The binder covers a stretch of β-strands on ribosomal protein uS17 from Nitrososphaerota. It lays two helices across a row of aromatic side chains and an adjoining hydrophobic patch, with its N-terminal loop alongside.

Target: MKNIGLNIEQPTTDCDDHHCPFHGQISIRGKLIQAKLIKTKARRTAVVRIEFFHYVKKYMRYEKRRRNIIAHISPCLNVNDNDSVTIGECRPLSKNVSFVVLGRVN

Starting binder: GNEDDEDDEEIREFARELRQNIREFREAAREAAERGNYEEARKILQMAEFNAQIFSLLAGDDDQ

Predicted structure:
Amino acid sequence: MKNIGLNIEQPTTDCDDHHCPFHGQISIRGKLIQAKLIKTKARRTAVVRIEFFHYVKKYMRYEKRRRNIIAHISPCLNVNDNDSVTIGECRPLSKNVSFVVLGRVN
Amino acid sequence: GNEDDEDDEEIREFARELRQNIREFREAAREAAERGNYEEARKILQMAEFNAQIFSLLAGDDDQ
């Protein structure tokens, strides 16, 4: 298991996932964000929700908005629905998966 | 298939929205600073930076 140089809870179990950031061949680029785990899907993918800000020029105010994206999640991670998670960018793992769940936010 | 193309377009649309939002926040912060409202300008820039982290994740480009 490689050290990814982040303050992230390390998994205690091994996995054979080639796309795992800890046990596989994937390097994480330096941009990380927090997101909310909405659900896991088949084929080791997860739907995560990202909150961001929208500026309303008419009222000179901001509001929170949210969007869902798809990320890879390896089987060695111990995360549950509604957990706050850290997401990182990696090389494209498939057509529309270029992000990976790194773990639960501590 | 078509669903894959729609997912790619959704990500591009999200990144485009974030880029425009970041520009608007930075413009608003500049206007506040020109009026001497430096604390407000700083708060607005913090929101722009927050969005910029997300944009960098989605676009894979941090040359903004």
């Amino acid at each position: 298991m490689k050290n990814i140089g982040l303050n992230i809870e390390q998994p205690t179990t091994d996995c054979d996932d080639h796309h795992c950031p800890f046990h596989g061949q994937i390097s994480i680029r330096g941009k990380l964000i927090q997101a909310k785990l909405i659900k896991t899907k088949a084929r080791r993918t997860a739907v995560v929700r990202i909150e961001f800000f929208h500026y309303v020029k008419k009222y000179m105010r901001y509001e929170k908005r949210r969007r869902n994206i798809i990320a890879h999640i390896s089987p060695c991670l111990n995360v549950n629905d509604n957990d706050s998670v850290t997401i990182g960018e990696c090389r494209p793992l498939s057509k529309n998966v270029s992000f990976v769940v790194l773990g639960r936010v501590n | 298939g078509n669903e894959d193309d729609e997912d790619d377009e959704e990500i591009r649309e999200f990144a485009r929205e974030l880029r425009q939002n970041i520009r608007e926040f930075r413009e608003a912060a500049r206007e506040a600073a020109e009026r001497g409202n430096y604390e407000e300008a700083r708060k607005i820039l913090q929101m722009a930076e927050f969005n910029a982290q997300i944009f960098s994740l989605l676009a894979g480009d941090d040359d903004q």

Binder helix 1 runs past target I69, R67 and the aromatic segment F52–Y55, while helix 2 reaches from target Y62 to I33 and F99. Each mutant is compared with the template, the best design so far. All structures and outcomes here are model predictions, untested by experiment.

## Mutant 1

E24M/L57M/L58Q ranks lower than the starting design. In the template, binder E24 lies against target Y55, L57 against I33, G88, E89 and F99, and L58 against F99. The mutant has no reliable pose, so its contacts are unknown, though a polar glutamine may suit F99 less well than leucine.

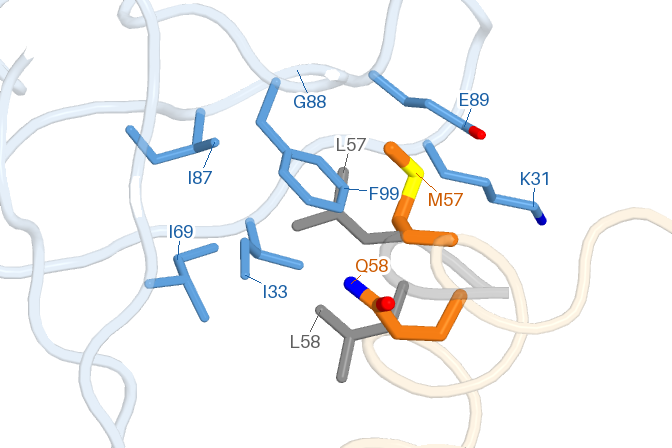
L57M and L58Q laid onto the earlier pose near target I33 and F99, with old side chains gray, new ones orange and target residues blue. In every panel, a dashed line is a polar contact in that particular model; the description keeps to bonds found in a majority of the models.

## Mutant 2

F14W/F25Y is predicted to destabilize the complex severely. Binder F14 normally touches target I50, F52, R67 and I69, while F25 nestles among F53, H54, Y55 and Y62. Both swaps enlarge well-surrounded rings, so crowding is plausible, but the placement is too uncertain to tell.

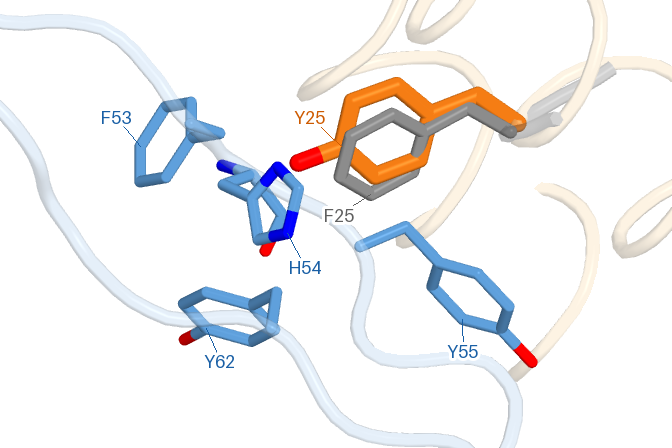
F25Y laid onto the earlier pose beside target F53, H54, Y55 and Y62.

## Mutant 3

D4S/L57N ranks lower. Binder position 4 gives up target K95 and only grazes K41. N57 hydrogen-bonds to target E89 and S98 and keeps F99, but leaves I33, as does binder I54. Hydrogen bonds from binder D7 and N21 also disappear. The new polar contacts apparently cannot repay these losses.

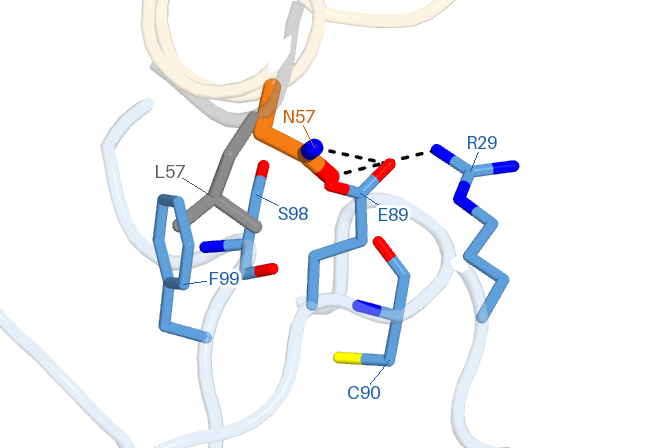
L57N near target E89, S98 and F99, with the old binder laid onto the new pose.

## Mutant 4

G1S/D5P/D8A ranks higher and becomes the template. The contacts do not explain why: binder positions 1 and 5 have no persistent partner before or after, and position 8 still only brushes target N96. Proline may restrict the loop, and alanine favors helix more than aspartate does, but neither is tested alone.

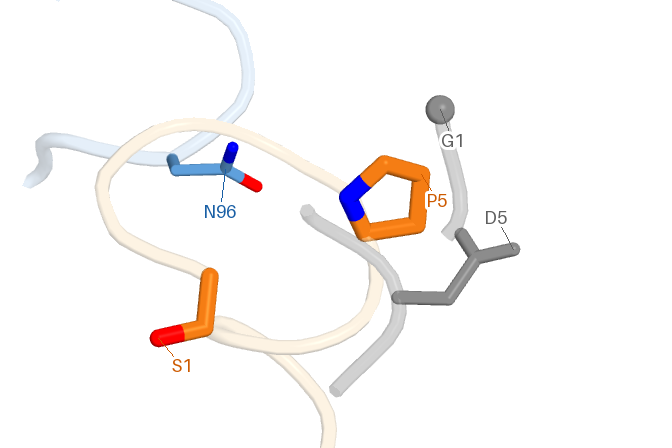
D5P and G1S, with target N96.

## Mutant 5

With F25Y/L58K, the design ranks much lower, and no dependable pose emerges. The swaps add a hydroxyl where binder F25 meets the target's aromatic cluster and a charge where L58 meets target F99. Either could be costly to bury.

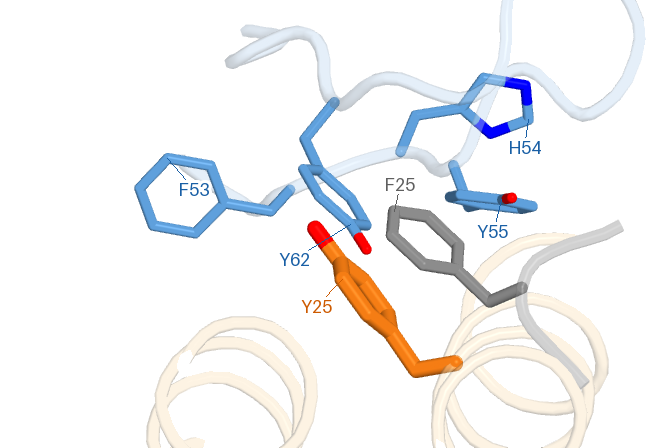
F25Y beside target F53, H54, Y55 and Y62.

## Mutant 6

P5T/F14L/M47Y is predicted to destabilize the complex. Binder L14 retains target I50, F52 and R67 but loses I69, and binder I54 slips off I50. Y47 keeps the methionine's partners, target F53 and Y62, while T5 stays free. Thinner hydrophobic packing may outweigh the gains near the N-terminus, which include a salt bridge from binder E3 to target K41.

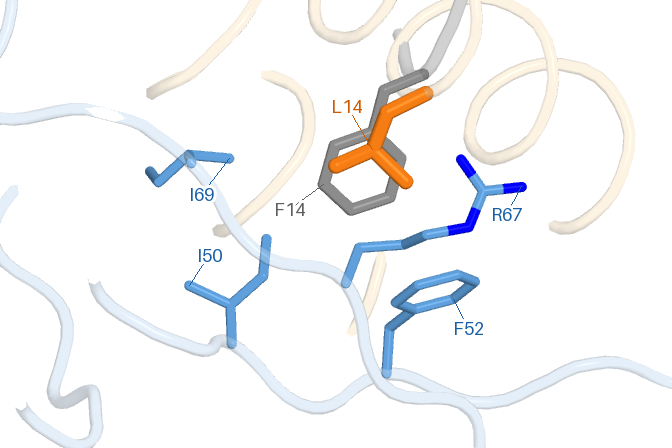
F14L among target I50, F52, R67 and I69.

## Mutant 7

A large predicted destabilization follows P5Q/L18F/M47I. In the template, binder L18 rests on target F52, M47 on F53 and Y62, and P5 has no lasting contact. A bulky ring at 18 or a shorter, branched chain at 47 could spoil the fit, although the mutant's pose is too doubtful to say.

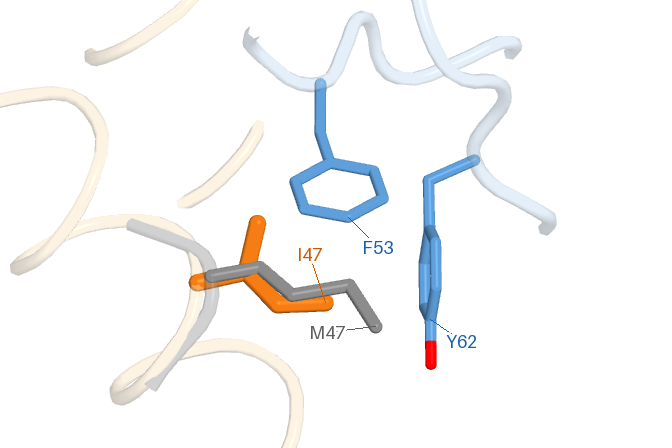
M47I beside target F53 and Y62.

## Mutant 8

E6L/N21Q ranks much higher and is carried forward. Where binder E6 had no stable partner, L6 leans on target R67 and forms a backbone-to-backbone hydrogen bond with N68. Q21 keeps the asparagine's hydrogen bond to target H54, packs against that residue and reaches the backbone of Y55, presumably thanks to its extra methylene.

Elsewhere, the backbone of binder E3 bonds to target N68, and L57 picks up I87. In this new template, P5 also lies against target V47 and N68–I70. The loop seems to have docked along the strand, but the two swaps' contributions cannot be separated.

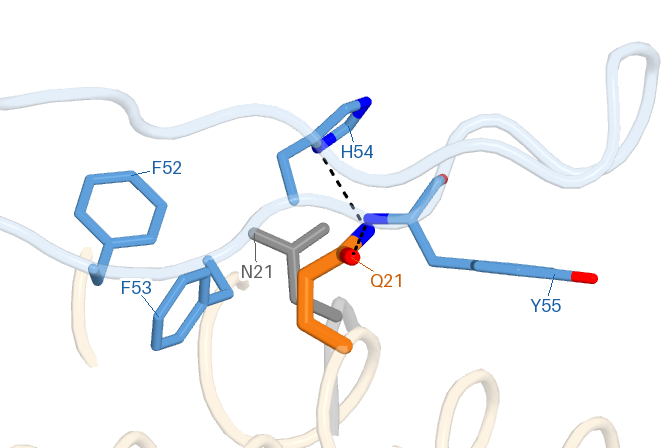
N21Q alongside target F52, F53, H54 and Y55.

## Mutant 9

D7S/L57V ranks about level, so the template stays. Binder position 7 skims target N96 with either side chain. V57 keeps target I33 and F99 and exchanges I87, G88 and E89 for K31 and L32, while binder L6 gains I69. The smaller hydrophobe seems to find an equivalent seat.

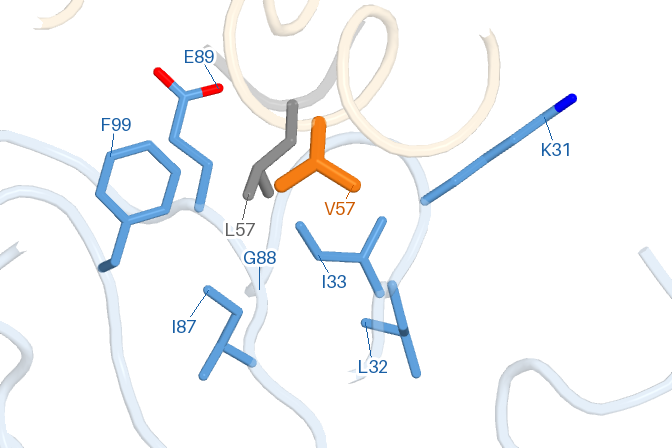
L57V amid target K31, L32, I33, I87 and F99.

## Mutant 10

I22V/F50T/L57V also leaves the ranking essentially unchanged and is not kept. Binder position 22 has no regular target contact either way, and V57 shifts as before, though S56 loses target K31. T50 still touches target F53, suggesting that the binder's ring at 50 is dispensable.

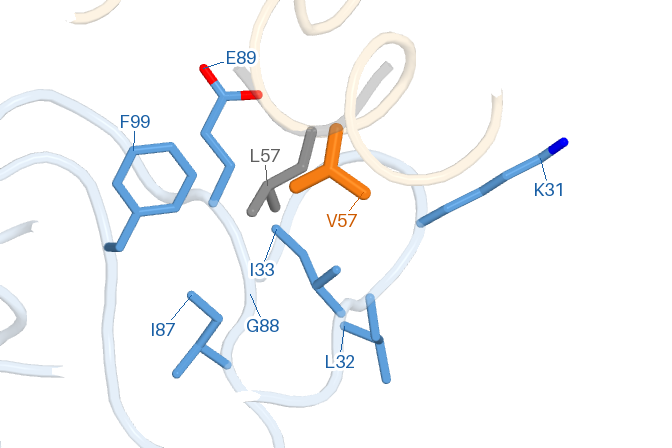
L57V with target K31, I33 and F99 among its surroundings.

## Mutant 11

For D7S/Q46E/L57V, predicted stability is about the same, and the template stands. Binder S7 and V57 behave as in mutant 9. Position 46 does not engage the target as glutamine or glutamate, which probably explains why the added charge is tolerated.

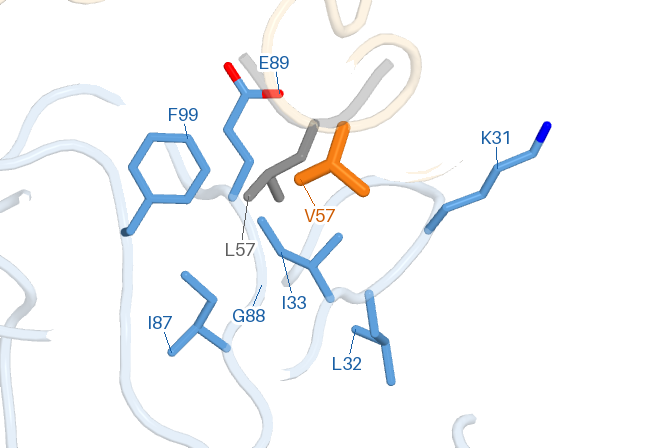
L57V between target K31–I33 and I87–E89, with F99 nearby.

## Mutant 12

A8H/R35L/N51Y ranks far lower, with no trustworthy pose. In the template, the backbone of binder A8 bonds to target N96, and R35 just reaches M60. Binder N51 sits against target F53 and hydrogen-bonds to its backbone. Tyrosine probably cannot reproduce that short-range bond, though the other swaps may contribute.

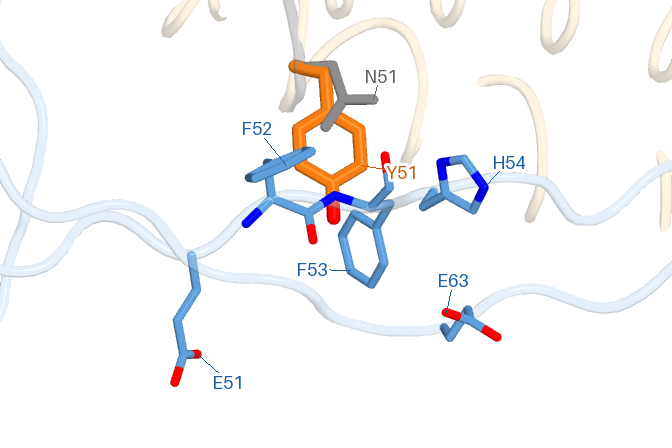
N51Y laid onto the earlier pose near target F52, F53 and H54.

## Mutant 13

D7Y/F14I/R35V is predicted to destabilize the complex strongly. Binder Y7 makes fuller contact with target N96, V35 leaves M60, and I14 keeps F52 and R67. Larger changes occur nearby: binder E17 loses its salt bridge to R67, Q21 its hydrogen bond to H54, and I54 its contact with I50, which L58 takes up. Replacing the flat ring at 14 may unsettle these neighbors.

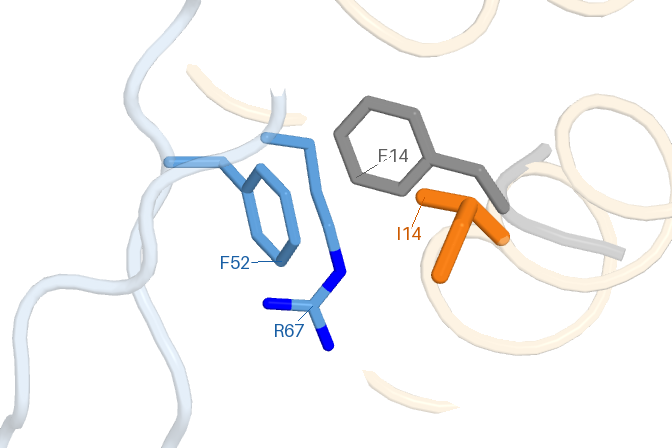
F14I against target F52 and R67.

## Mutant 14

E3H/P5W/L18Y falls far lower in rank. Binder W5 keeps the proline's partners and adds target K41, while H3 loses the backbone bond to N68 and D4 acquires one. Y18 no longer holds target F52, and binder I54 loses both I50 and F52. Extra loop contacts seem a poor exchange for this central packing.

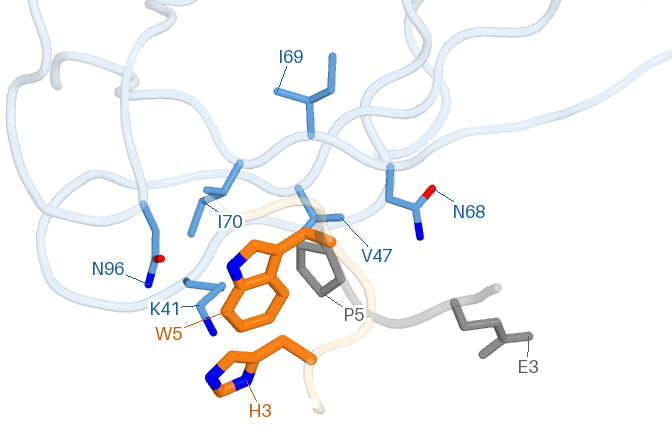
P5W and E3H near target K41, V47 and N68–I70.

## Mutant 15

The pair F25Y/I54V ranks much lower. Binder Y25 hydrogen-bonds to the backbone of target F53 and Y55, but of its aromatic packing only Y55 remains. Binder Q21 loses its bond to Y55, and A28 its contact there. The shorter V54 keeps target I50 but misses I33 and F52. Both swaps reduce packing, so either may be responsible.

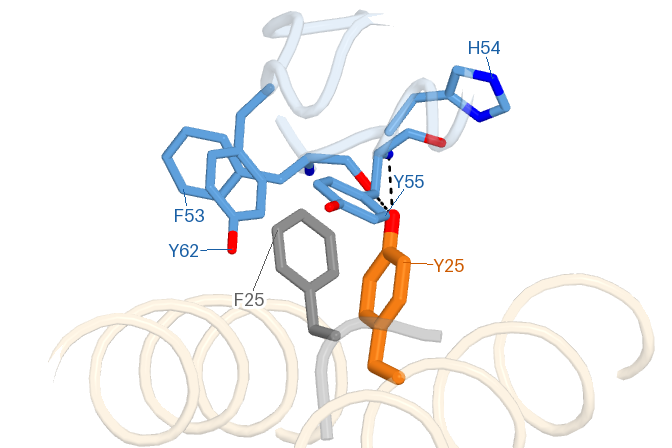
F25Y with target F53, H54, Y55 and Y62.

## Mutant 16

N2D/D7S makes no appreciable difference to the ranking and is not adopted. Binder position 2 loses a glancing contact with target R66 and N68, and position 7 remains marginal at N96. Neither side chain appears to contribute much.

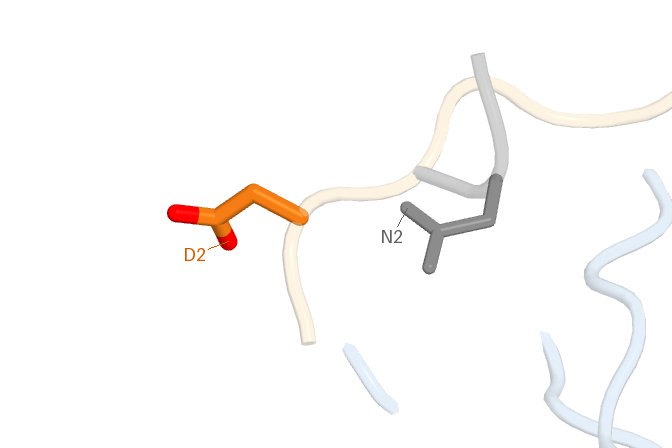
N2D, with the old binder laid onto the new pose and no target residue close enough to draw.

## Mutant 17

F25Y/N51H/L57M is predicted to destabilize the complex greatly. Binder Y25 bonds to the backbone of target F53 and keeps Y55 and Y62, but loses its packing with F53 and H54. H51 preserves the asparagine's backbone bond and adds target F52, while binder F50 leaves F53. M57 merely trades target E89 for K31. Y25 is the likeliest cause, since every mutant carrying it ranks far lower, although it is never tested alone.

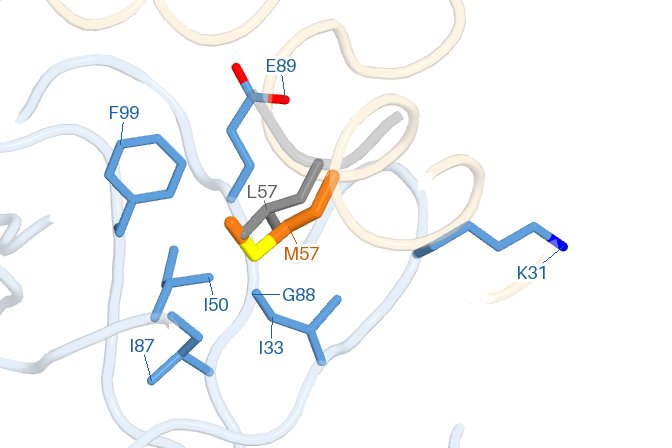
L57M among target K31, I33, I87 and F99.

## What the target wants

The best design is mutant 8, which carries G1S/D5P/E6L/D8A/N21Q. It ranks much higher than the start and has a confidently predicted interface.

Final binder: SNEDPLDAEEIREFARELRQQIREFREAAREAAERGNYEEARKILQMAEFNAQIFSLLAGDDDQ

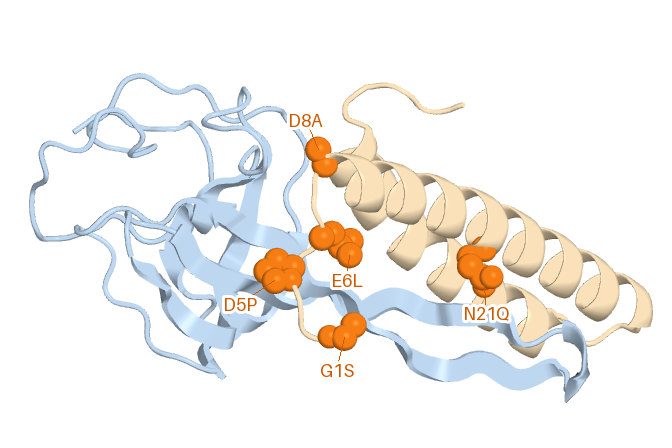
The whole final complex, with the target pale blue, the binder pale orange and side chains that differ from the start as orange spheres.

The predictions favor a hydrophobic center: binder F25 in the target's F53/H54/Y55/Y62 cluster, F14 and L18 on target F52, M47 on F53 and Y62, and I54 across I33, I50 and F52. Toward target F99, they favor leucine at binder 58 and leucine or valine at 57.

Polar side chains appear useful where they meet a precise partner: binder Q21 at target H54 and Y55, N51 at the F53 backbone, and E17 at R67. The favored loop has P5 and L6 along target R67–I70, secured by backbone hydrogen bonds. Binder positions 2, 7, 22, 46 and 50 tolerate the modest swaps S, D, V, E or T where these were tried.

Because the swaps come in groups, the cautions are inferences. The predictions argue against tyrosine at binder 25, replacing F14, aromatic rings at 18 or 51, shortening I54, and polar side chains at 57 or 58. Above all, they disfavor gaining hydrogen bonds or loop contacts at the expense of the central packing.